The target was an acyl carrier protein from a Gemmatimonadales bacterium: MGDESRISSRVRQLLAQVLDVPPDSIGPGFSADSTGGWTSLNHLMLVSQLESEFEVVFSNQEIGELTSFTAIIEALGRRLDAGT

The starting antibody Fv, numbered sequentially along each chain, was: VH: QVQLQQSDAELVKPGASVKISCKASGYPNNRPYFHWVKQKPEQGLEWIGYIMLLFGFTKYNEKFKGKATLTADKSSSTAYMQLNSLTSEDSAVYFCKMIPLSYWGQGTTLTVSS VL: DIVMTQSQKFMSTSLGNRVSVTCKASQNIGSLVAWFQQKPGQSPKTLIYSASRRYSGVPDRFTGSGSGTDFTLTINNVQSEDLAEYFCQQNYNGTITFGGGTKLEIK

Predicted structure:
């Protein structure tokens, strides 16, 4: 992923804000399975903020897969790099 | 194809209120943010705020809190901006802008005249 | 608030030339910059997002570059229809601020 540190930093901030958790708690293993605050409501809020922030639109299949810090980084990388 | 259709131009007196609409068609989902932007001649563009269509959450530029109220109707994909206590300083063209995909409405001209 | 500064309000060029419009952010905003074009009496049209990504249908003579605080929109092979005002926009952290605009003229 190009600019991964920049993308990763921003994704961490968005996750922390939406889920109301410390940014430092968000590492490679952070996922919907590892936290109780990743509700369906917060998931759709997160997806919408990712779409707004990065100017991308995710498919329904992608939305179902955006359930971890790493998965989000990979999906954004694909969307942002595919524009080249 | 996505289109944003705004309501017609308004000519109003000082002290009145106005409600401007922005209807989206052709957008593939119900998650866009509708942003509102003010443009006066010679003064550039000012961001007013947004409303998120899906959940109705809003965020305002502090300058416009109390002046603007943003609402939306999810079933019709229509965003609304109400402007209160109008003065000549509110005379401008107002645009809605959809994010993501950055579509712009055609603009609504508001003229506040005594 | 993040201030976006376009230091040149007017630029003049000739058809076929290259012109660069600059924009400076008051803080590091990564690549979260868009550029748009506005012709008199028209609504804005988005050209570039994420600093360098071209929107569909935008001619490839428009290119964007930069990251952090310094951003550039470059118009290669300027055409008569490129006479317009150009604005940068930031959307870091969900808010929007605009540059003051740069009007492009043909000599």
């Amino acid at each position: 992923m190009g600019d991964e540190s920049r993308i990763s930093s921003r994704v961490r901030q968005l996750l922390a804000q939406v889920l109301d958790v410390p940014p430092d708690s968000i590492g490679p293993g952070f996922s919907a399975d590892s936290t109780g605050g990743w509700t369906s409501l917060n998931h759709l809020m997160l997806v919408s903020q990712l779409e707004s922030e990065f100017e991308v639109v995710f498919s329904n299949q992608e939305i179902g897969e955006l359930t971890s810090f790493t998965a989000i980084i990979e999906a954004l990388g694909r969307r942002l790099d595919a524009g080249t | 194809q996505v289109q944003l259709q705004q309501s017609d131009a308004e000519l109003v007196k000082p002290g009145a209120s106005v409600k401007i609409s922005c209807k989206a068609s052709g957008y593939p989902n119900n998650r866009p943010y509708f942003h509102w932007v003010k443009q006066k001649p010679e003064q550039g563009l000012e961001w007013i705020g947004y409303i998120m269509l899906l959940f109705g959450f809003t965020k305002y530029n502090e300058k416009f809190k109390g002046k603007a109220t943003l609402t939306a109707d999810k079933s019709s994909s229509t965003a609304y901006m109400q402007l209160n206590s109008l003065t000549s300083e509110d005379s401008a063209v107002y645009f809605c802008k959809m994010i993501p995909l950055s579509y712009w409405g055609q603009g609504t001209t508001l003229t506040v005249s005594s | 608030d993040i201030v976006m500064t376009q230091s040149q309000k007017f630029m003049s060029t000739s058809l076929g030339n290259r012109v660069s419009v600059t924009c400076k952010a008051s803080q590091n905003i990564g690549s979260l910059v868009a550029w748009f074009q506005q012709k008199p009496g028209q609504s804005p049209k988005t050209l570039i997002y994420s600093a360098s990504r071209r929107y569909s249908g935008v001619p490839d003579r428009f290119t964007g570059s930069g990251s952090g605080t310094d951003f550039t929109l470059t118009i290669n092979n300027v055409q008569s229809e490129d006479l317009a005002e150009y604005f940068c926009q930031q959307n870091y952290n969900g808010t929007i601020t605009f540059g003051g605009g740069t009007k492009l003229e043909i000599k």

All structures and outcomes described here were predicted by a model, and none was measured in an experiment.

The first mutant combined P to N at heavy position 100 (CDR-H3) with Y to N at light position 49 (framework), and predicted binding was far weaker. Heavy P100 had rested against target E51, E55, V56 and V57, and light Y49 against target E55. The mutant could not be placed reliably, perhaps because small polar amides were poor substitutes for the two rings. The starting design remained the current lead.

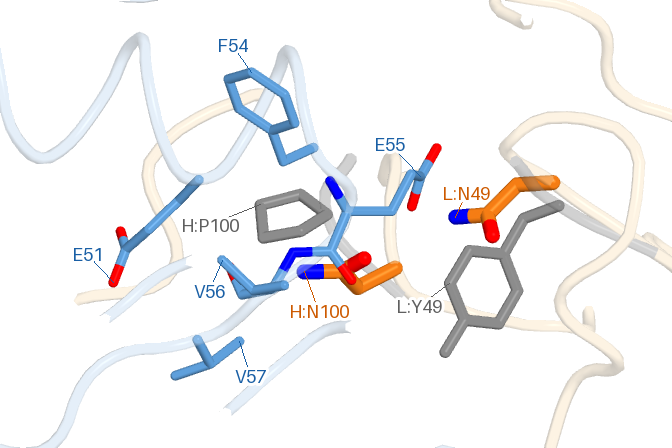
Heavy P to N at 100 and light Y to N at 49, overlaid on the earlier pose near target E51, E55, V56 and V57, with old side chains gray, new ones orange and target residues blue. In every panel, a dashed line is a polar contact in that particular model; the description keeps to bonds found in a majority of the models.

In CDR-H2, L to F at heavy position 54 with F to A at heavy position 55 was predicted to be severely damaging. Heavy F55 had covered a hydrophobic helical patch of target L41, L44 and M45, which heavy L54 only grazed. No dependable pose emerged, suggesting that a ring one position earlier could not replace the one removed.

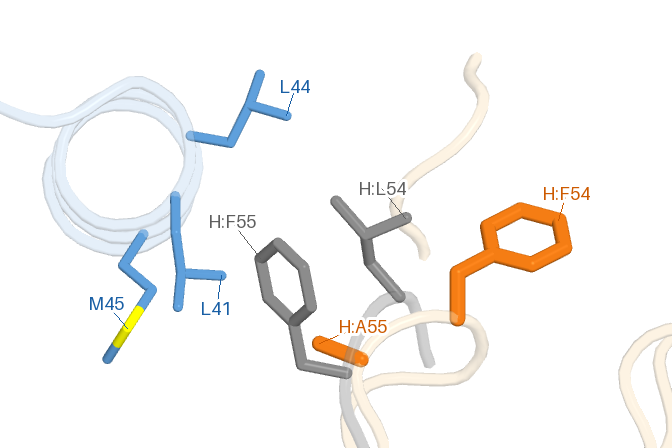
Heavy L to F at 54 and F to A at 55, overlaid on the earlier pose beside target L41, L44 and M45.

Swapping F to Y at heavy position 57 (CDR-H2) and P to R at heavy position 100 made the antibody much less likely to bind, by the model. Heavy F57 had lain against target M45, and the mutant's contacts were unresolved. Arginine might seem suited to target E51 and E55, but its length may have fitted poorly in the space held by proline.

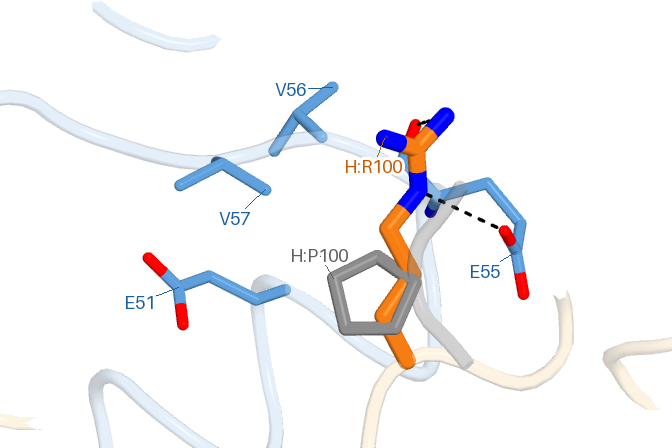
Heavy P to R at 100, with target E51, E55, V56 and V57.

The CDR-L1 swaps G to Y at light position 30 and S to L at light position 31 gave far stronger predicted binding. The original residues had only brushed the target around D3 and R6. Light Y30 now lay along target S9, R10 and Q13 and hydrogen-bonded to Q13, while light L31 met target R6 and I7. Elsewhere, light L32 reached target F54, light R53 formed a salt bridge with target D3, and the light G66 backbone bonded to target R6. The larger side chains probably filled unused space beside this helix. This mutant became the current lead.

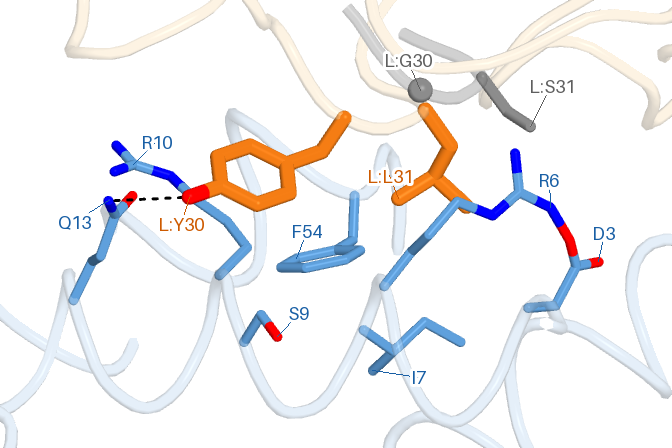
Light G to Y at 30 and S to L at 31, with target D3, R6, I7, S9, R10, Q13 and F54.

In CDR-L2, R to Q at light position 53 with Y to N at light position 55 was predicted to be tolerated, with no clear gain. Glutamine kept the packing and backbone hydrogen bond at target L80 but lost the salt bridge to D3. Hydrogen bonds from light Y55 to target E55 and light Y92 to target R10 also disappeared, as did packing between light L32 and target F54. These contacts appeared dispensable here, and the current lead was kept.

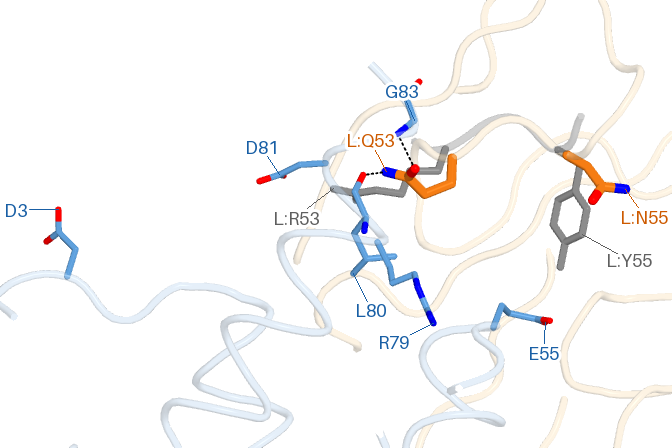
Light R to Q at 53 and Y to N at 55, near target D3, E55 and L80.

A mutant carrying N to Q at heavy position 29 (CDR-H1) and S to Y at light position 50 (CDR-L2) was inferior by the score. Heavy Q29 and P28 gained packing with target V57, light Y50 with target F54 and L80, and light Y49 with target T84. However, light L31 left target I7, and hydrogen bonds from light G66 to target R6 and light N91 to the target E53 backbone were lost. The added bulk may have displaced better contacts than it made.

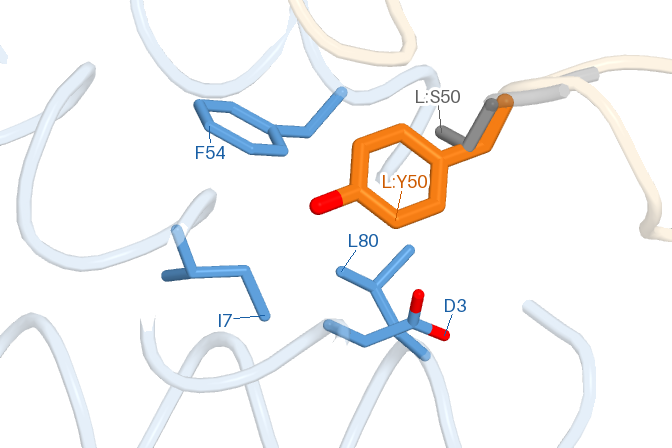
Light S to Y at 50, with target D3, I7, F54 and L80.

Together, A to I at light position 51 (CDR-L2) and Y to V at light position 92 (CDR-L3) were predicted to be advantageous. Light I51 leaned on target R6, where alanine had made no lasting contact, while light V92 gave up tyrosine's hydrogen bonds to target R10 and Q13. Light N93 now bonded to target R10 and light L31 reached target F54, although the light G66 bond to target R6 was lost. The new contacts apparently outweighed the losses, and both swaps entered the current lead.

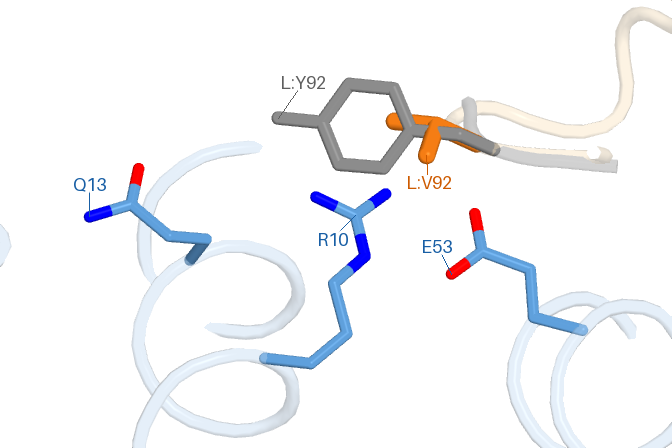
Light Y to V at 92, with target R10, Q13 and E53.

With R to E at heavy position 31 (CDR-H1) and Y to H at light position 55, predicted binding was much weaker. Heavy R31 had formed a salt bridge with target E51 and a hydrogen bond to the target F58 backbone, whereas light Y55 had no persistent contact in the current lead. No reliable complex was obtained. Repulsion between the new glutamate and target E51 was the likelier cause, though it was not tested alone.

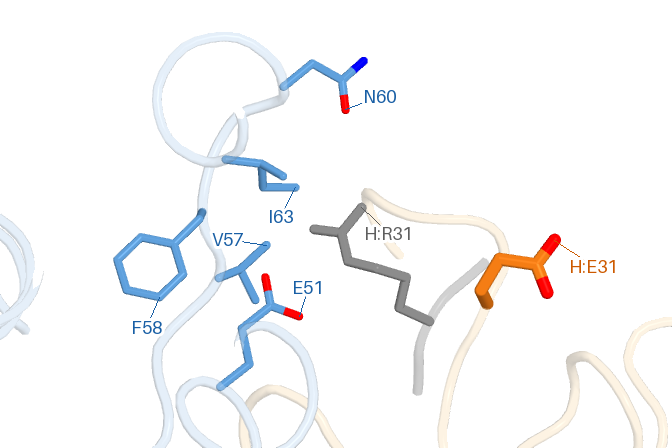
Heavy R to E at 31, overlaid on the earlier pose near target E51, V57 and F58.

The next mutant, L to Y at light position 32 (CDR-L1) with R to W at light position 54 (CDR-L2), was far inferior by the score. Light L32 had sat against target R10 and E53, while light R54 had no regular partner on the target. The pose became uncertain, possibly because tyrosine was too large for the leucine's site.

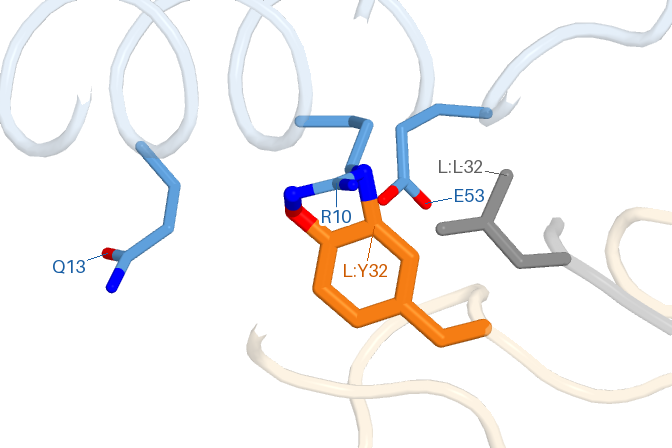
Light L to Y at 32, with target R10, Q13 and E53.

Pairing P to R at heavy position 100 with Y to K at light position 55 was predicted to be highly damaging, and left the binding mode undefined. Added positive charge near target E51 and E55 evidently did not make up for the proline's packing. Every mutant lacking heavy P100 had fared badly, which suggested a need for its compact shape or backbone rigidity, although another swap was always present.

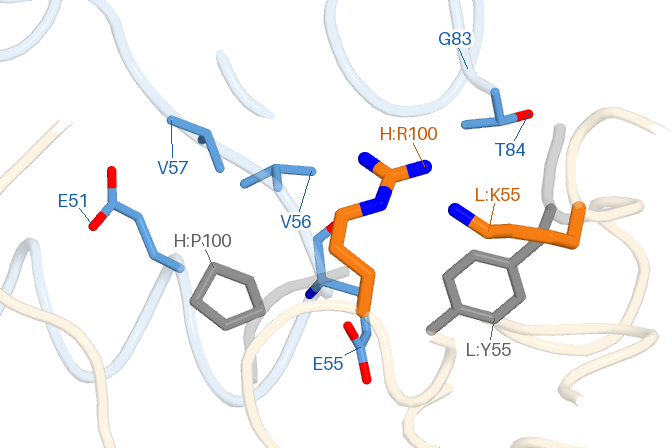
Heavy P to R at 100 and light Y to K at 55, overlaid on the earlier pose near target E51, E55, V56, V57 and T84.

By the model, binding was also far less likely after S to M at heavy position 102 (CDR-H3) and L to Y at light position 32. Heavy S102 had only skimmed target E55 in the current lead, and the new contacts could not be assigned. A second poor result with light Y32 strengthened the inference that the site beside target R10 and E53 suited leucine better.

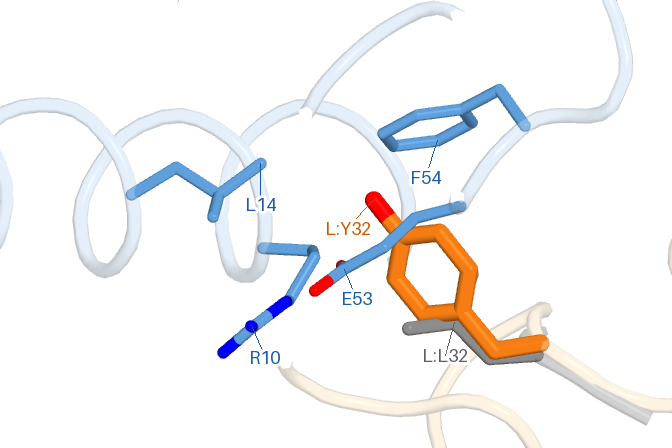
Light L to Y at 32, overlaid on the earlier pose with target R10, L14, E53 and F54.

Swapping I to L at light position 51 and Y to A at light position 55 left predicted binding about the same. Light L51 touched target R6 more lightly than isoleucine had. Hydrogen bonds appeared from light S50 to the target F54 backbone and from light G66 to target R6, while light R53 lost its bond to target L80. These changes may have balanced, and the light Y55 ring again seemed unnecessary. Neither swap was retained.

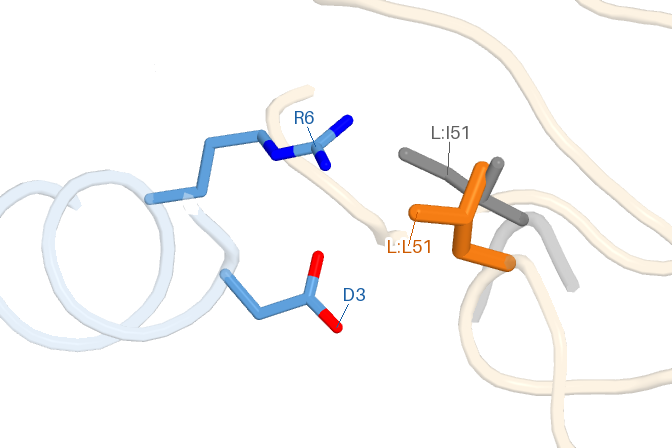
Light I to L at 51, with target D3 and R6.

In CDR-L3, G to N at light position 94 with I to L at light position 96 was superior by the score. Glycine had only grazed target E53, whereas light N94 hydrogen-bonded to target S52. Heavy P100 also exchanged packing with target V57 for S52. Neither residue at light position 96 engaged the target consistently, so the new hydrogen bond was a plausible explanation, though not an isolated one. This mutant became the current lead.

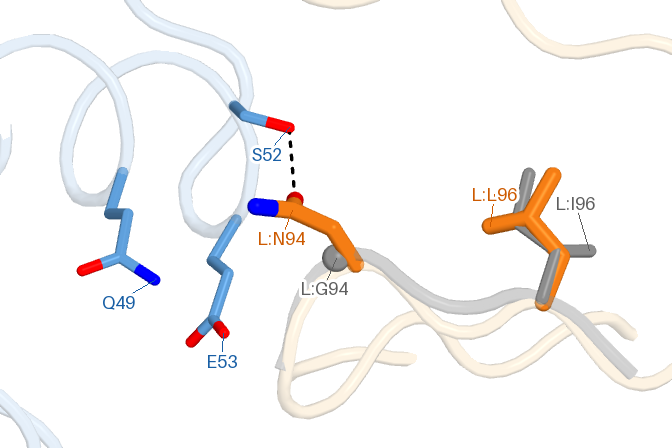
Light G to N at 94 and I to L at 96, with target Q49, S52 and E53.

The combination of Y to F at heavy position 33 (CDR-H1) and M to L at heavy position 52 (CDR-H2) gave weaker predicted binding. The ring moved from target S48 and S52 to L44, M45 and S48, and heavy L52 met target L44 where methionine had met M45. Light Y30 gained packing with target Q13. Branched leucine may have fitted the hydrophobic patch less well than flexible methionine, but the contacts did not settle the cause.

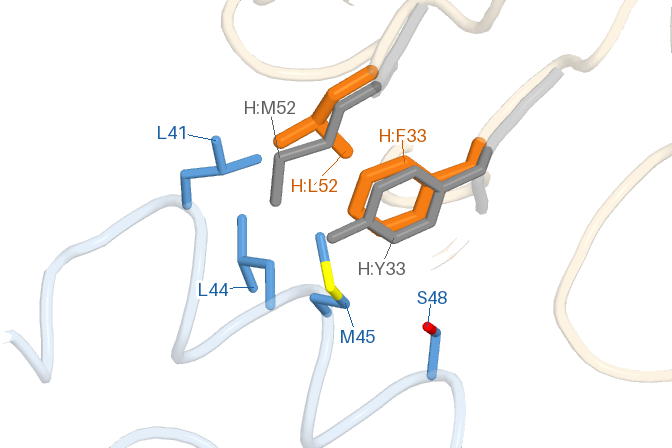
Heavy Y to F at 33 and M to L at 52, with the earlier binder overlaid on the new pose beside target L41, L44, M45 and S48.

Introducing S to D at heavy position 102 and I to G at light position 51 was predicted to be strongly damaging. In the current lead, heavy S102 had hydrogen-bonded to target E55 through both side chain and backbone, and light I51 had rested on target R6. Neither replacement held a contact, and the antibody shifted. Heavy L101 lost its backbone bond to target E55, and heavy M52 and F55 came away from target M45. Repulsion between aspartate and target E55 and the loss of isoleucine's packing could both have contributed.

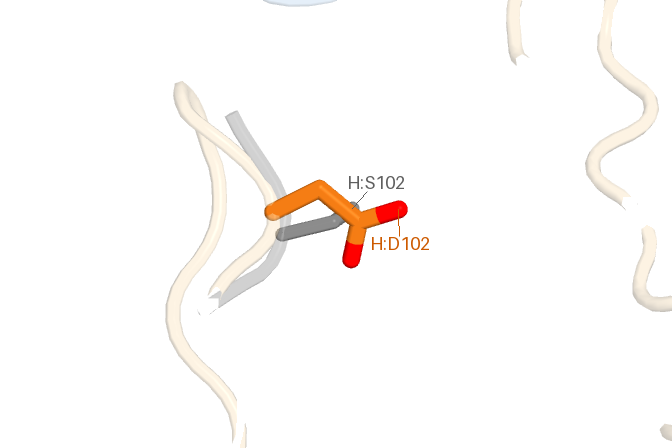
Heavy S to D at 102, with the earlier binder overlaid on the new pose and no target residue near enough to draw.

The CDR-H1 swaps P to V at heavy position 32 and Y to F at heavy position 33 were predicted to be roughly neutral. Heavy position 32 remained without a stable contact, and heavy F33 kept tyrosine's packing against target S48 and S52, although heavy P100 lost its contact with target S52. The hydroxyl therefore seemed dispensable, which pointed to heavy L52, or its pairing with F33, as the source of the earlier decline. The current lead was unchanged.

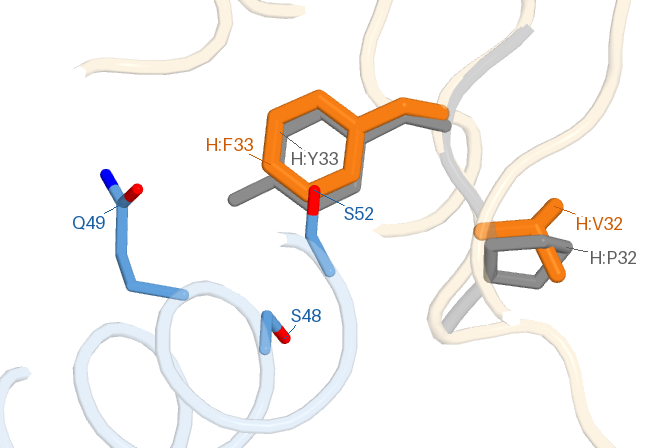
Heavy P to V at 32 and Y to F at 33, with target S48, Q49 and S52.

The best design overall carried light Y30, L31, I51, V92, N94 and L96 with the original heavy chain. Its interface was modelled with confidence, and its predicted binding was far stronger than that of the starting design.

Its sequence was: VH: QVQLQQSDAELVKPGASVKISCKASGYPNNRPYFHWVKQKPEQGLEWIGYIMLLFGFTKYNEKFKGKATLTADKSSSTAYMQLNSLTSEDSAVYFCKMIPLSYWGQGTTLTVSS VL: DIVMTQSQKFMSTSLGNRVSVTCKASQNIYLLVAWFQQKPGQSPKTLIYSISRRYSGVPDRFTGSGSGTDFTLTINNVQSEDLAEYFCQQNVNNTLTFGGGTKLEIK

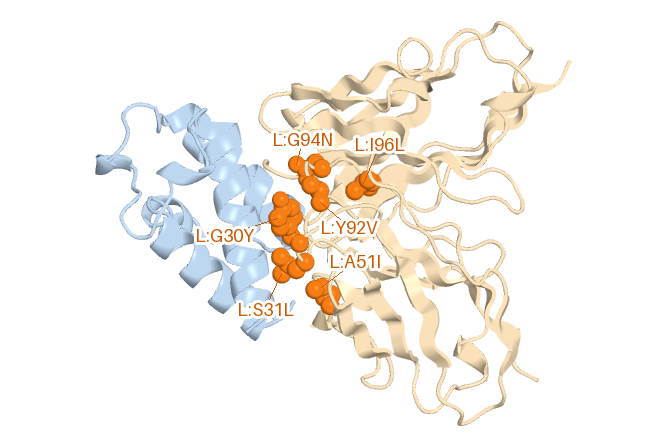
The whole final complex, with the target pale blue, the binder pale orange and side chains that differ from the start as orange spheres.

On the heavy chain, the predictions favored a positive R31 facing target E51, an aromatic ring at position 33 against target S48 and S52, and hydrophobic M52, F55 and F57 over the patch of target L41, L44 and M45. They also favored a compact heavy P100, with the L101 backbone and a small, neutral S102 hydrogen-bonding to target E55. On the light chain, the largest gain came with aromatic Y30 and aliphatic L31 along the target helix from R6 to Q13. Further gains accompanied aliphatic light I51 against target R6 and the amide of light N94 at target S52, while light position 55 accepted smaller residues.

The predictions disfavored mutants that placed acidic residues opposite target E51 or E55, removed heavy P100 or F55, or put tyrosine at light position 32 or 50. Because the swaps came in pairs, these preferences at single positions remained inferences.